Swapping side chains on a nanobody against Lactobacillus acylphosphatase

The starting design is a 116-residue nanobody (VHH) that sits mainly through CDR2 and CDR3 against a helix and a neighbouring strand of Lactobacillus acylphosphatase. All structures and binding effects here are computed predictions, not experimental measurements.

Target sequence: METWKLVVSGLVQGVGFRWSVLNYAQSLGINGTVKNNADSTVTIILQADKQTVNSFIQNLPKHISPFAKIENIQAEELPGVEKMHDFHVLY

Starting nanobody: QLQLVESGGGLVQAGGSMRLSCAASGTISRYIMGWHRQAPGKQRELVASIIGELPNYDDSVKGRFTISRDNTKNTVYLQMNSLKVEDTAVYYCAAQGFNDPVPAYWGQGTQVTVSS

Backbone model:
């Protein structure tokens, strides 16, 4: 099982973005987390293969708050992460 | 405005290989890059997309096609192996913003014809 870290930039804090990500990930049965970062970006952790992560990103605009605006997403695989069992917001 | 120009299409026998290129007029690193195709009388369909190093393929081309990109040349490639007659189509390069549900920029297309 792969674990992917997505760092999302843009107008993504204070606009319902994390809630949108939570609902979307849960609807797909994908485990992971979402967290606001101090630099105004958002980190999403997904436990899924490359094709699933690609599809998640490509379809994300259909599932996010209309007040959010994504500028860029950087993706990085994280080795050695233990299996997660749900999707939730970190604070 | 981002301009996309495809090249590399042509006639090839079934079982053969072909590599398509898509040259962009600007930086592609902030776009989801993709290849779509349209066979005569059919709807345009996504063939492959790439986000950073994360590819996604239509089931009909998995294991046969490989999408890649070179950000230093602002170029996206589609390596097509084990070509079948049903792969015959006009192939389009597309660029999609992360906040957009559909591609914003399209190339003019390049014809790929696979003969038996």
């Amino acid at each position: 099982m792969e674990t992917w870290k997505l760092v999302v930039s843009g107008l993504v804090q204070g606009v319902g973005f994390r809630w949108s990500v939570l609902n979307y990930a849960q609807s797909l049965g994908i485990n992971g987390t979402v967290k606001n970062n101090a630099d105004s970006t958002v980190t999403i952790i997904l436990q899924a293969d490359k094709q699933t992560v690609n599809s998640f990103i490509q379809n994300l605009p259909k599932h996010i708050s209309p007040f959010a605006k994504i500028e860029n997403i950087q993706a990085e695989e994280l080795p050695g992460v233990e299996k997660m069992h749900d999707f939730h917001v970190l604070y | 405005q981002l301009q996309l120009v495809e090249s590399g299409g042509g006639l090839v026998q079934a079982g053969g290989s072909m590599r398509l290129s898509c040259a962009a007029s600007g930086t592609i690193s902030r776009y989801i890059m993709g290849w779509h195709r349209q066979a005569p009388g059919k709807q345009r369909e996504l063939v492959a997309s790439i986000i950073g190093e994360l590819p996604n393929y239509d089931d009909s081309v998995k294991g046969r096609f490989t999408i890649s990109r070179d950000n230093t040349k602002n170029t996206v490639y589609l390596q097509m192996n084990s070509l079948k007659v049903e792969d015959t189509a006009v192939y389009y390069c597309a660029a999609q913003g992360f906040n957009d549900p559909v591609p914003a920029y399209w190339g003019q297309g390049t014809q790929v014809t696979v003969s038996s």

Residues are numbered sequentially along each chain, not by an antibody scheme. In CDR2, S49 and N56 hydrogen-bond to the target helix, while I51, L54 and P55 rest against it. In CDR3, Q96 and P101 meet the same helix, N99 lies along a target loop, and F98 spans helix and strand. Each round alters the parent sequence, the best design so far.

Is F98W with N99G expected to increase affinity for the target? No; a large decrease is expected. In the parent, F98 touches target I57, I70, N72 and I73, and N99 hydrogen-bonds to the backbone of target I70. The variant cannot be placed reliably, but glycine removes that bonding side chain and may loosen CDR3.

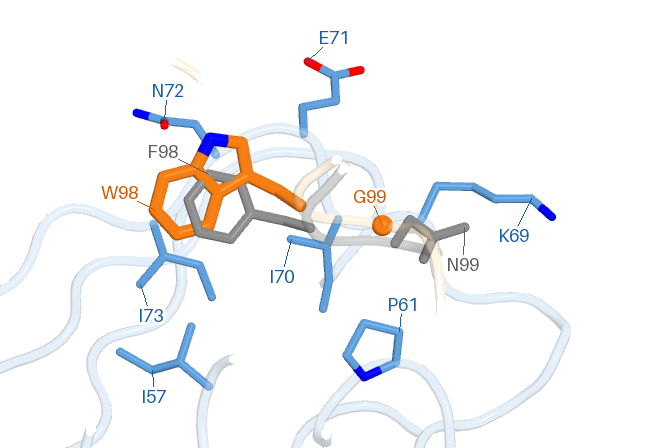
F98W and N99G near target I57, K69, I70 and N72, with old side chains gray, new ones orange and target residues blue. Dashes in these pictures mark polar contacts in a single prediction; some don't hold up in repeat predictions, and the text doesn't count them.

How does predicted affinity change with N56L and F98M? It falls steeply, and the binding position becomes uncertain. Leucine cannot reproduce the hydrogen bond from N56 to target Q51, and flexible methionine may fit the target's isoleucines less well than a flat ring does.

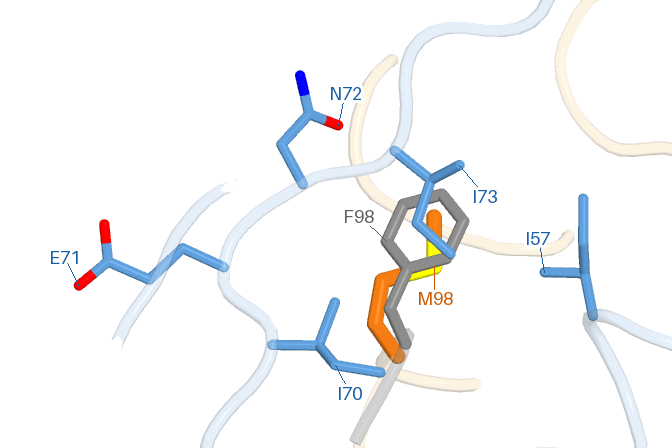
F98M beside target I57, I70, N72 and I73.

Do S49A and Y57R strengthen or weaken the modelled complex? They weaken it greatly, leaving no dependable structure. Alanine lacks the hydroxyl that links S49 to target N54 and Q58, a plausible cause. Y57 bonds to target Q51 through its backbone, so that contact says little about arginine's effect.

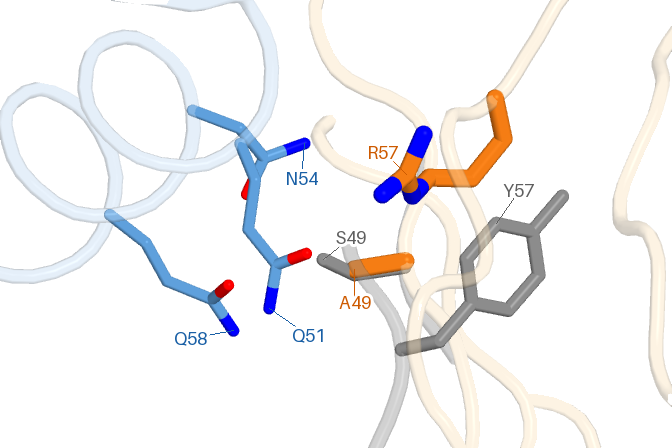
S49A and Y57R overlaid on the parent's pose, with target Q51, N54 and Q58.

Evaluate I50Q with N56Q: better binder, worse binder, or equivalent? A worse binder is predicted. The parent's I50 only grazes target N54, whereas N56 bonds to target Q51. The new contacts are uncertain, but glutamine's extra carbon at 56 may misplace the amide.

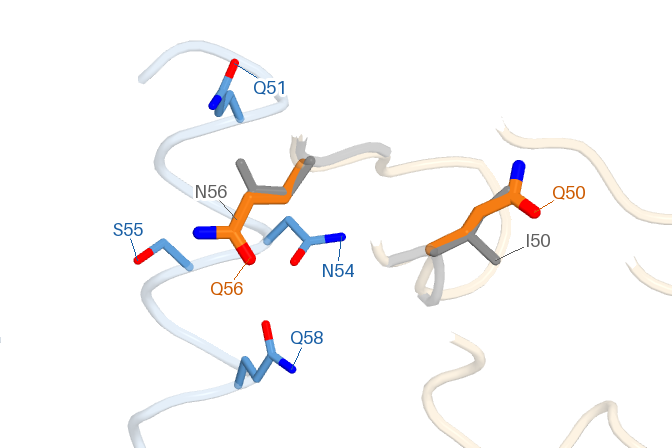
I50Q and N56Q near target Q51, N54, S55 and Q58.

Should L54W with N56Y be expected to raise affinity? No; a sharp drop is expected. The binder's L54 nestles among target W4, K50 and V53, where tryptophan may be too bulky, and tyrosine replaces the amide bonded to target Q51. No trustworthy structure emerges to show which matters.

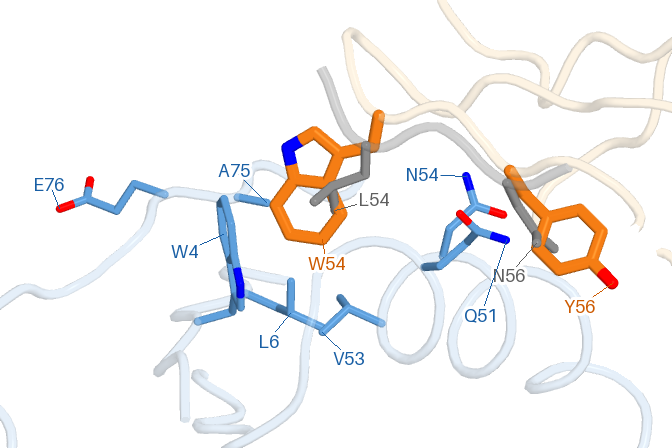
L54W and N56Y among target W4, Q51, V53 and N54.

What happens to predicted affinity with N56F and F98W? It rises, and both swaps enter the parent sequence. F56 gives up the hydrogen bond to target Q51 but lies across Q51, N54 and now S55, suggesting that this polar helix face can support a flat ring. W98 keeps phenylalanine's contacts and hydrogen-bonds to target N72, while the binder's Q96 gains a bond to the backbone of target Q58. Neither swap can be credited alone, though F98W evidently can be tolerated.

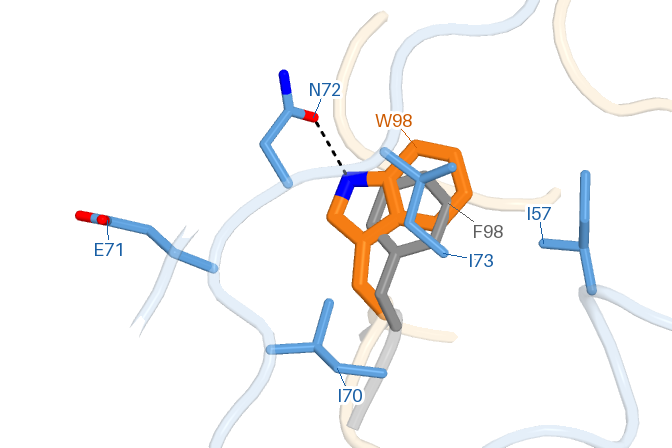
F98W beside target I57, I70, N72 and I73.

Do R30G and V102E strengthen or weaken the predicted complex? They strengthen it, and both are carried forward. V102 in CDR3 has no lasting target contact, whereas negatively charged E102 forms a salt bridge with target K62. That pairing is the likelier explanation, since neither residue at CDR1 position 30 steadily meets the target, but the swaps are not tested separately.

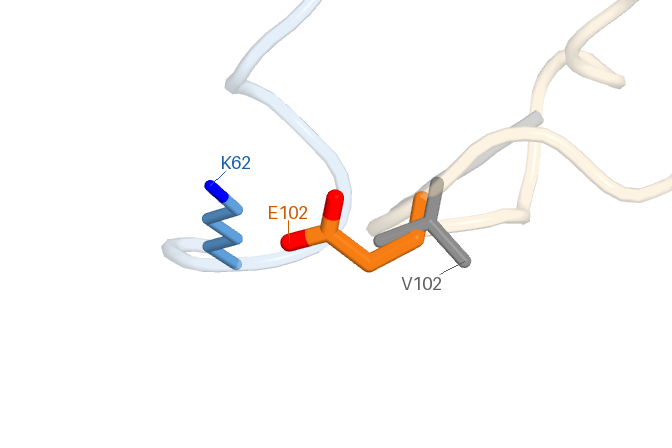
V102E beside target K62.

Do P55A and N99D make a better, worse or equivalent binder? A far worse one is predicted, with no settled placement. Alanine removes the rigid proline ring that rests on target K50. Aspartate, unlike N99, cannot donate a side-chain hydrogen bond, which may break the link to the backbone of target I70.

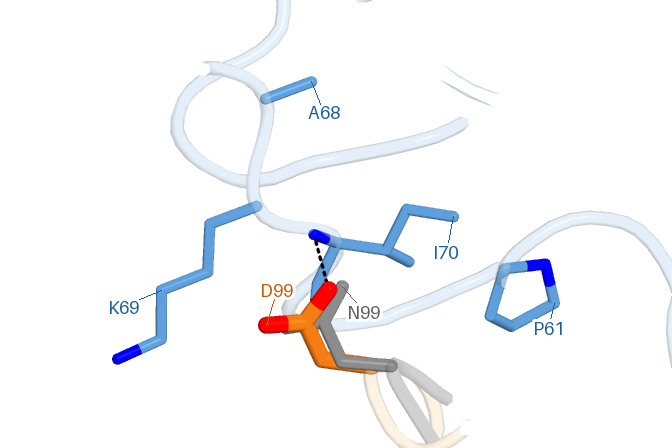
N99D near target P61, A68, K69 and I70.

Is F56Q with D100L expected to increase affinity? No; a large decrease is expected. Glutamine removes the ring covering target Q51, N54 and S55. D100 only skims target Q58 and P61, so leucine there may leave a greasy group exposed, although the variant's geometry is unresolved.

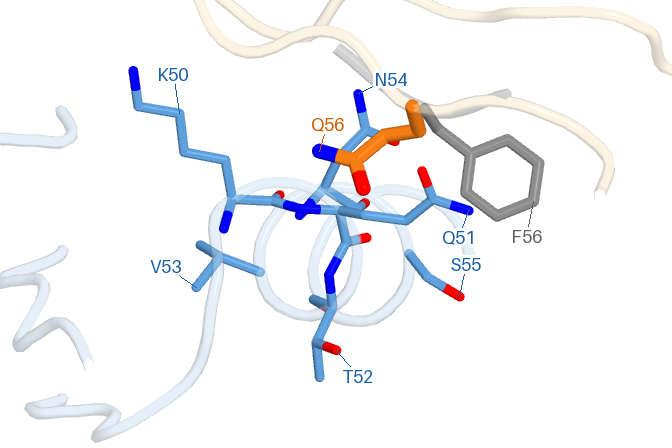
F56Q superimposed on the parent's pose, with target Q51, N54 and S55.

How does predicted affinity respond to F56M and Q96I? It falls sharply, and the model cannot position the nanobody with confidence. Isoleucine cannot make the hydrogen bonds from Q96 to the side chain and backbone of target Q58, and methionine may cover the helix less well than F56.

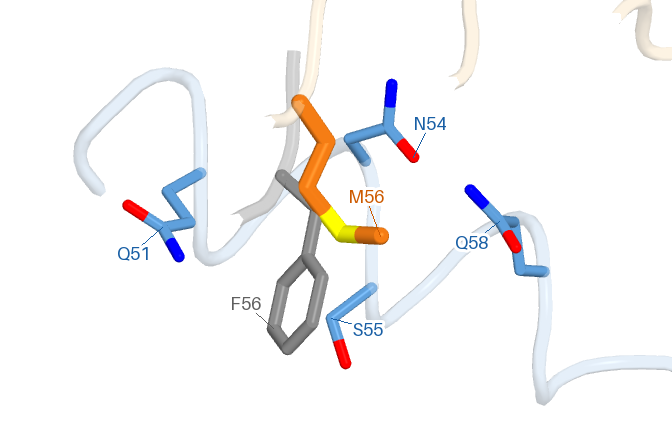
F56M near target Q51, N54, S55 and Q58.

Do I50P and L54H strengthen or weaken the computed complex? They weaken it severely, and no clear binding mode remains. Polar histidine may suit target W4 and V53 less well than leucine. I50 hardly meets the target, but proline there could distort the backbone of CDR2.

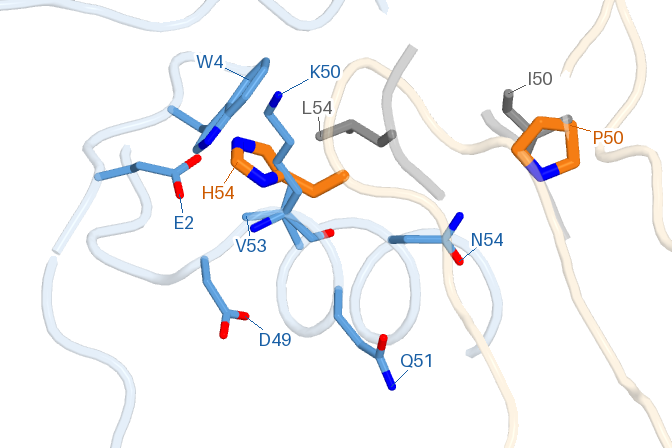
I50P and L54H laid onto the parent's pose, with target W4, K50, V53 and N54.

Evaluate Q96H with D100Y: better, worse or equivalent? A much worse binder is predicted. H96 merely brushes target Q58, losing glutamine's hydrogen bonds, and Y100 scarcely reaches target P61. The binder also loses the E102 salt bridge to target K62 and the F56 contact with target S55, suggesting that the disturbance spreads.

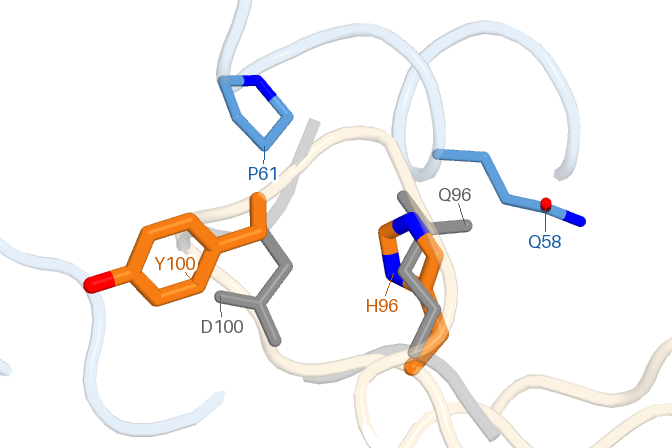
Q96H and D100Y near target Q58 and P61.

Is an affinity gain expected from I51V with F56D? No; a large loss is expected, with no reliable pose. Valine shortens a side chain that touches target N54 and I57. Aspartate replaces the ring on target Q51, N54 and S55 with a charge that may be costly to bury against these neutral residues.

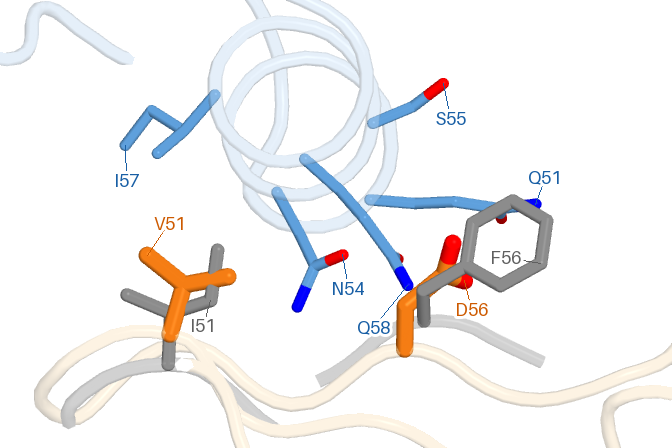
I51V and F56D near target Q51, N54, S55 and I57.

What change in predicted affinity follows N99F and P101W? It falls a long way. Phenylalanine cannot keep the N99 side-chain bond to the backbone of target I70, and tryptophan replaces a compact proline resting on target K62. The large rings may reshape CDR3, but the structure is too uncertain to tell.

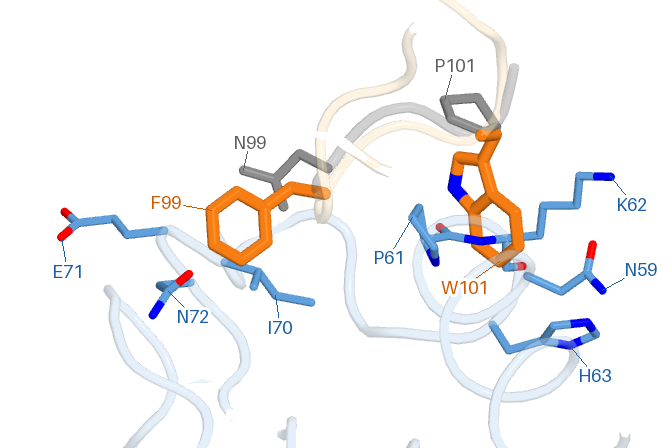
N99F and P101W overlaid on the parent's pose, with target P61, K62 and I70.

Do Y57T and P101Y strengthen or weaken the modelled complex? They weaken it. T57 keeps the backbone bond to target Q51, and Y101 touches target P61 as well as proline's partner, K62. However, the binder's E102 loses its salt bridge and Q96 its bond to the backbone of target Q58, which probably outweighs the added packing.

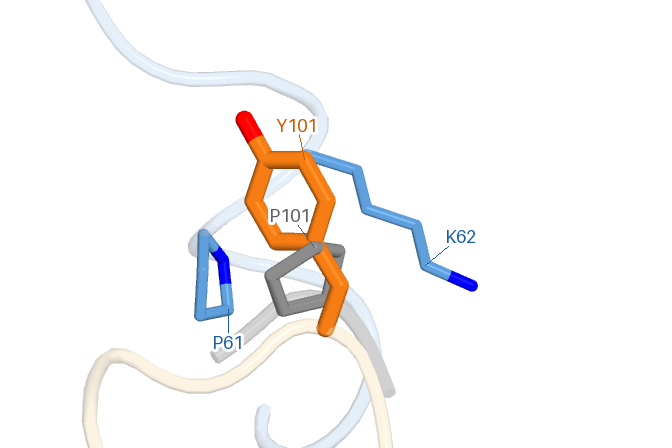
P101Y beside target P61 and K62.

Evaluate I51V with W98F: better binder, worse binder, or equivalent? A better binder is predicted, and both swaps are kept. V51 still touches target N54 and I57. The restored F98 contacts target I57, I70, N72 and I73, dropping a contact with target E71 that W98 makes in this parent. The binder's I32 now reaches target I57, and its L54 packs against target N54, so the smaller side chains may allow closer seating. Their separate contributions are unknown, but the result points to aspartate as the likelier problem in the round pairing I51V with F56D.

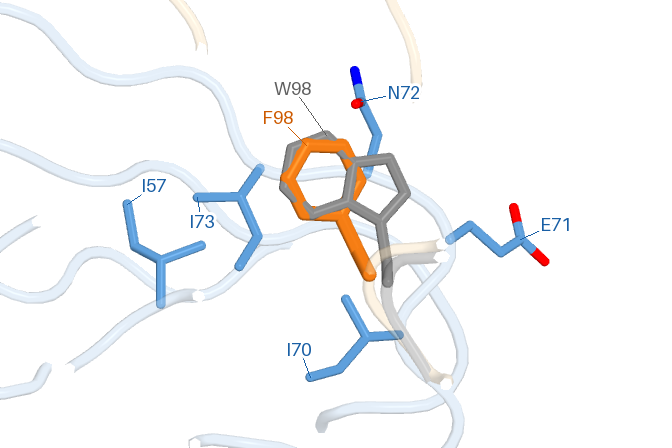
W98F beside target I57, I70, E71, N72 and I73.

That variant is the best overall and is predicted to bind far better than the start. It carries R30G, I51V, N56F and V102E.

Final nanobody: QLQLVESGGGLVQAGGSMRLSCAASGTISGYIMGWHRQAPGKQRELVASIVGELPFYDDSVKGRFTISRDNTKNTVYLQMNSLKVEDTAVYYCAAQGFNDPEPAYWGQGTQVTVSS

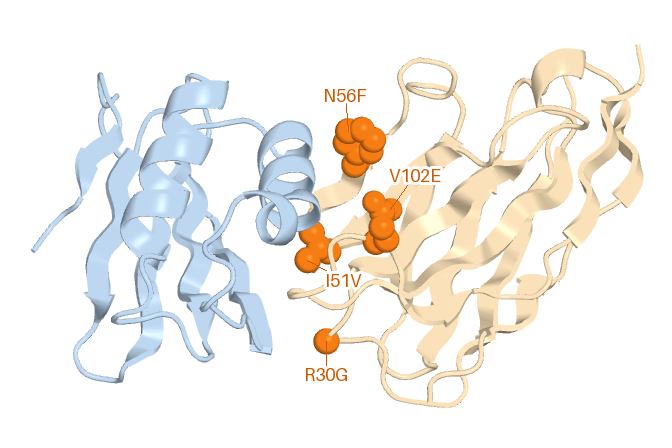
The final complex, with the target pale blue, the binder pale orange and side chains that differ from the start as orange spheres.

Against this target, the predictions favor moderately sized hydrophobic side chains: leucine at binder position 54 against target W4 and V53, valine at 51 against target I57, and phenylalanine at 98 among target I57, I70 and I73, where tryptophan can also fit. At binder position 56 they favor phenylalanine lying across the helix. Polar anchors complete the interface: serine at 49 for target N54 and Q58, glutamine at 96 for target Q58, asparagine at 99 for the backbone of target I70, and glutamate at 102, beside proline at 101, for target K62.

The predictions disfavor designs that remove those anchors, replace the binder's prolines at 55 or 101, put a ring at 54, or put a flexible or charged side chain at 56. Because every round pairs its swaps, these preferences for individual positions remain inferences.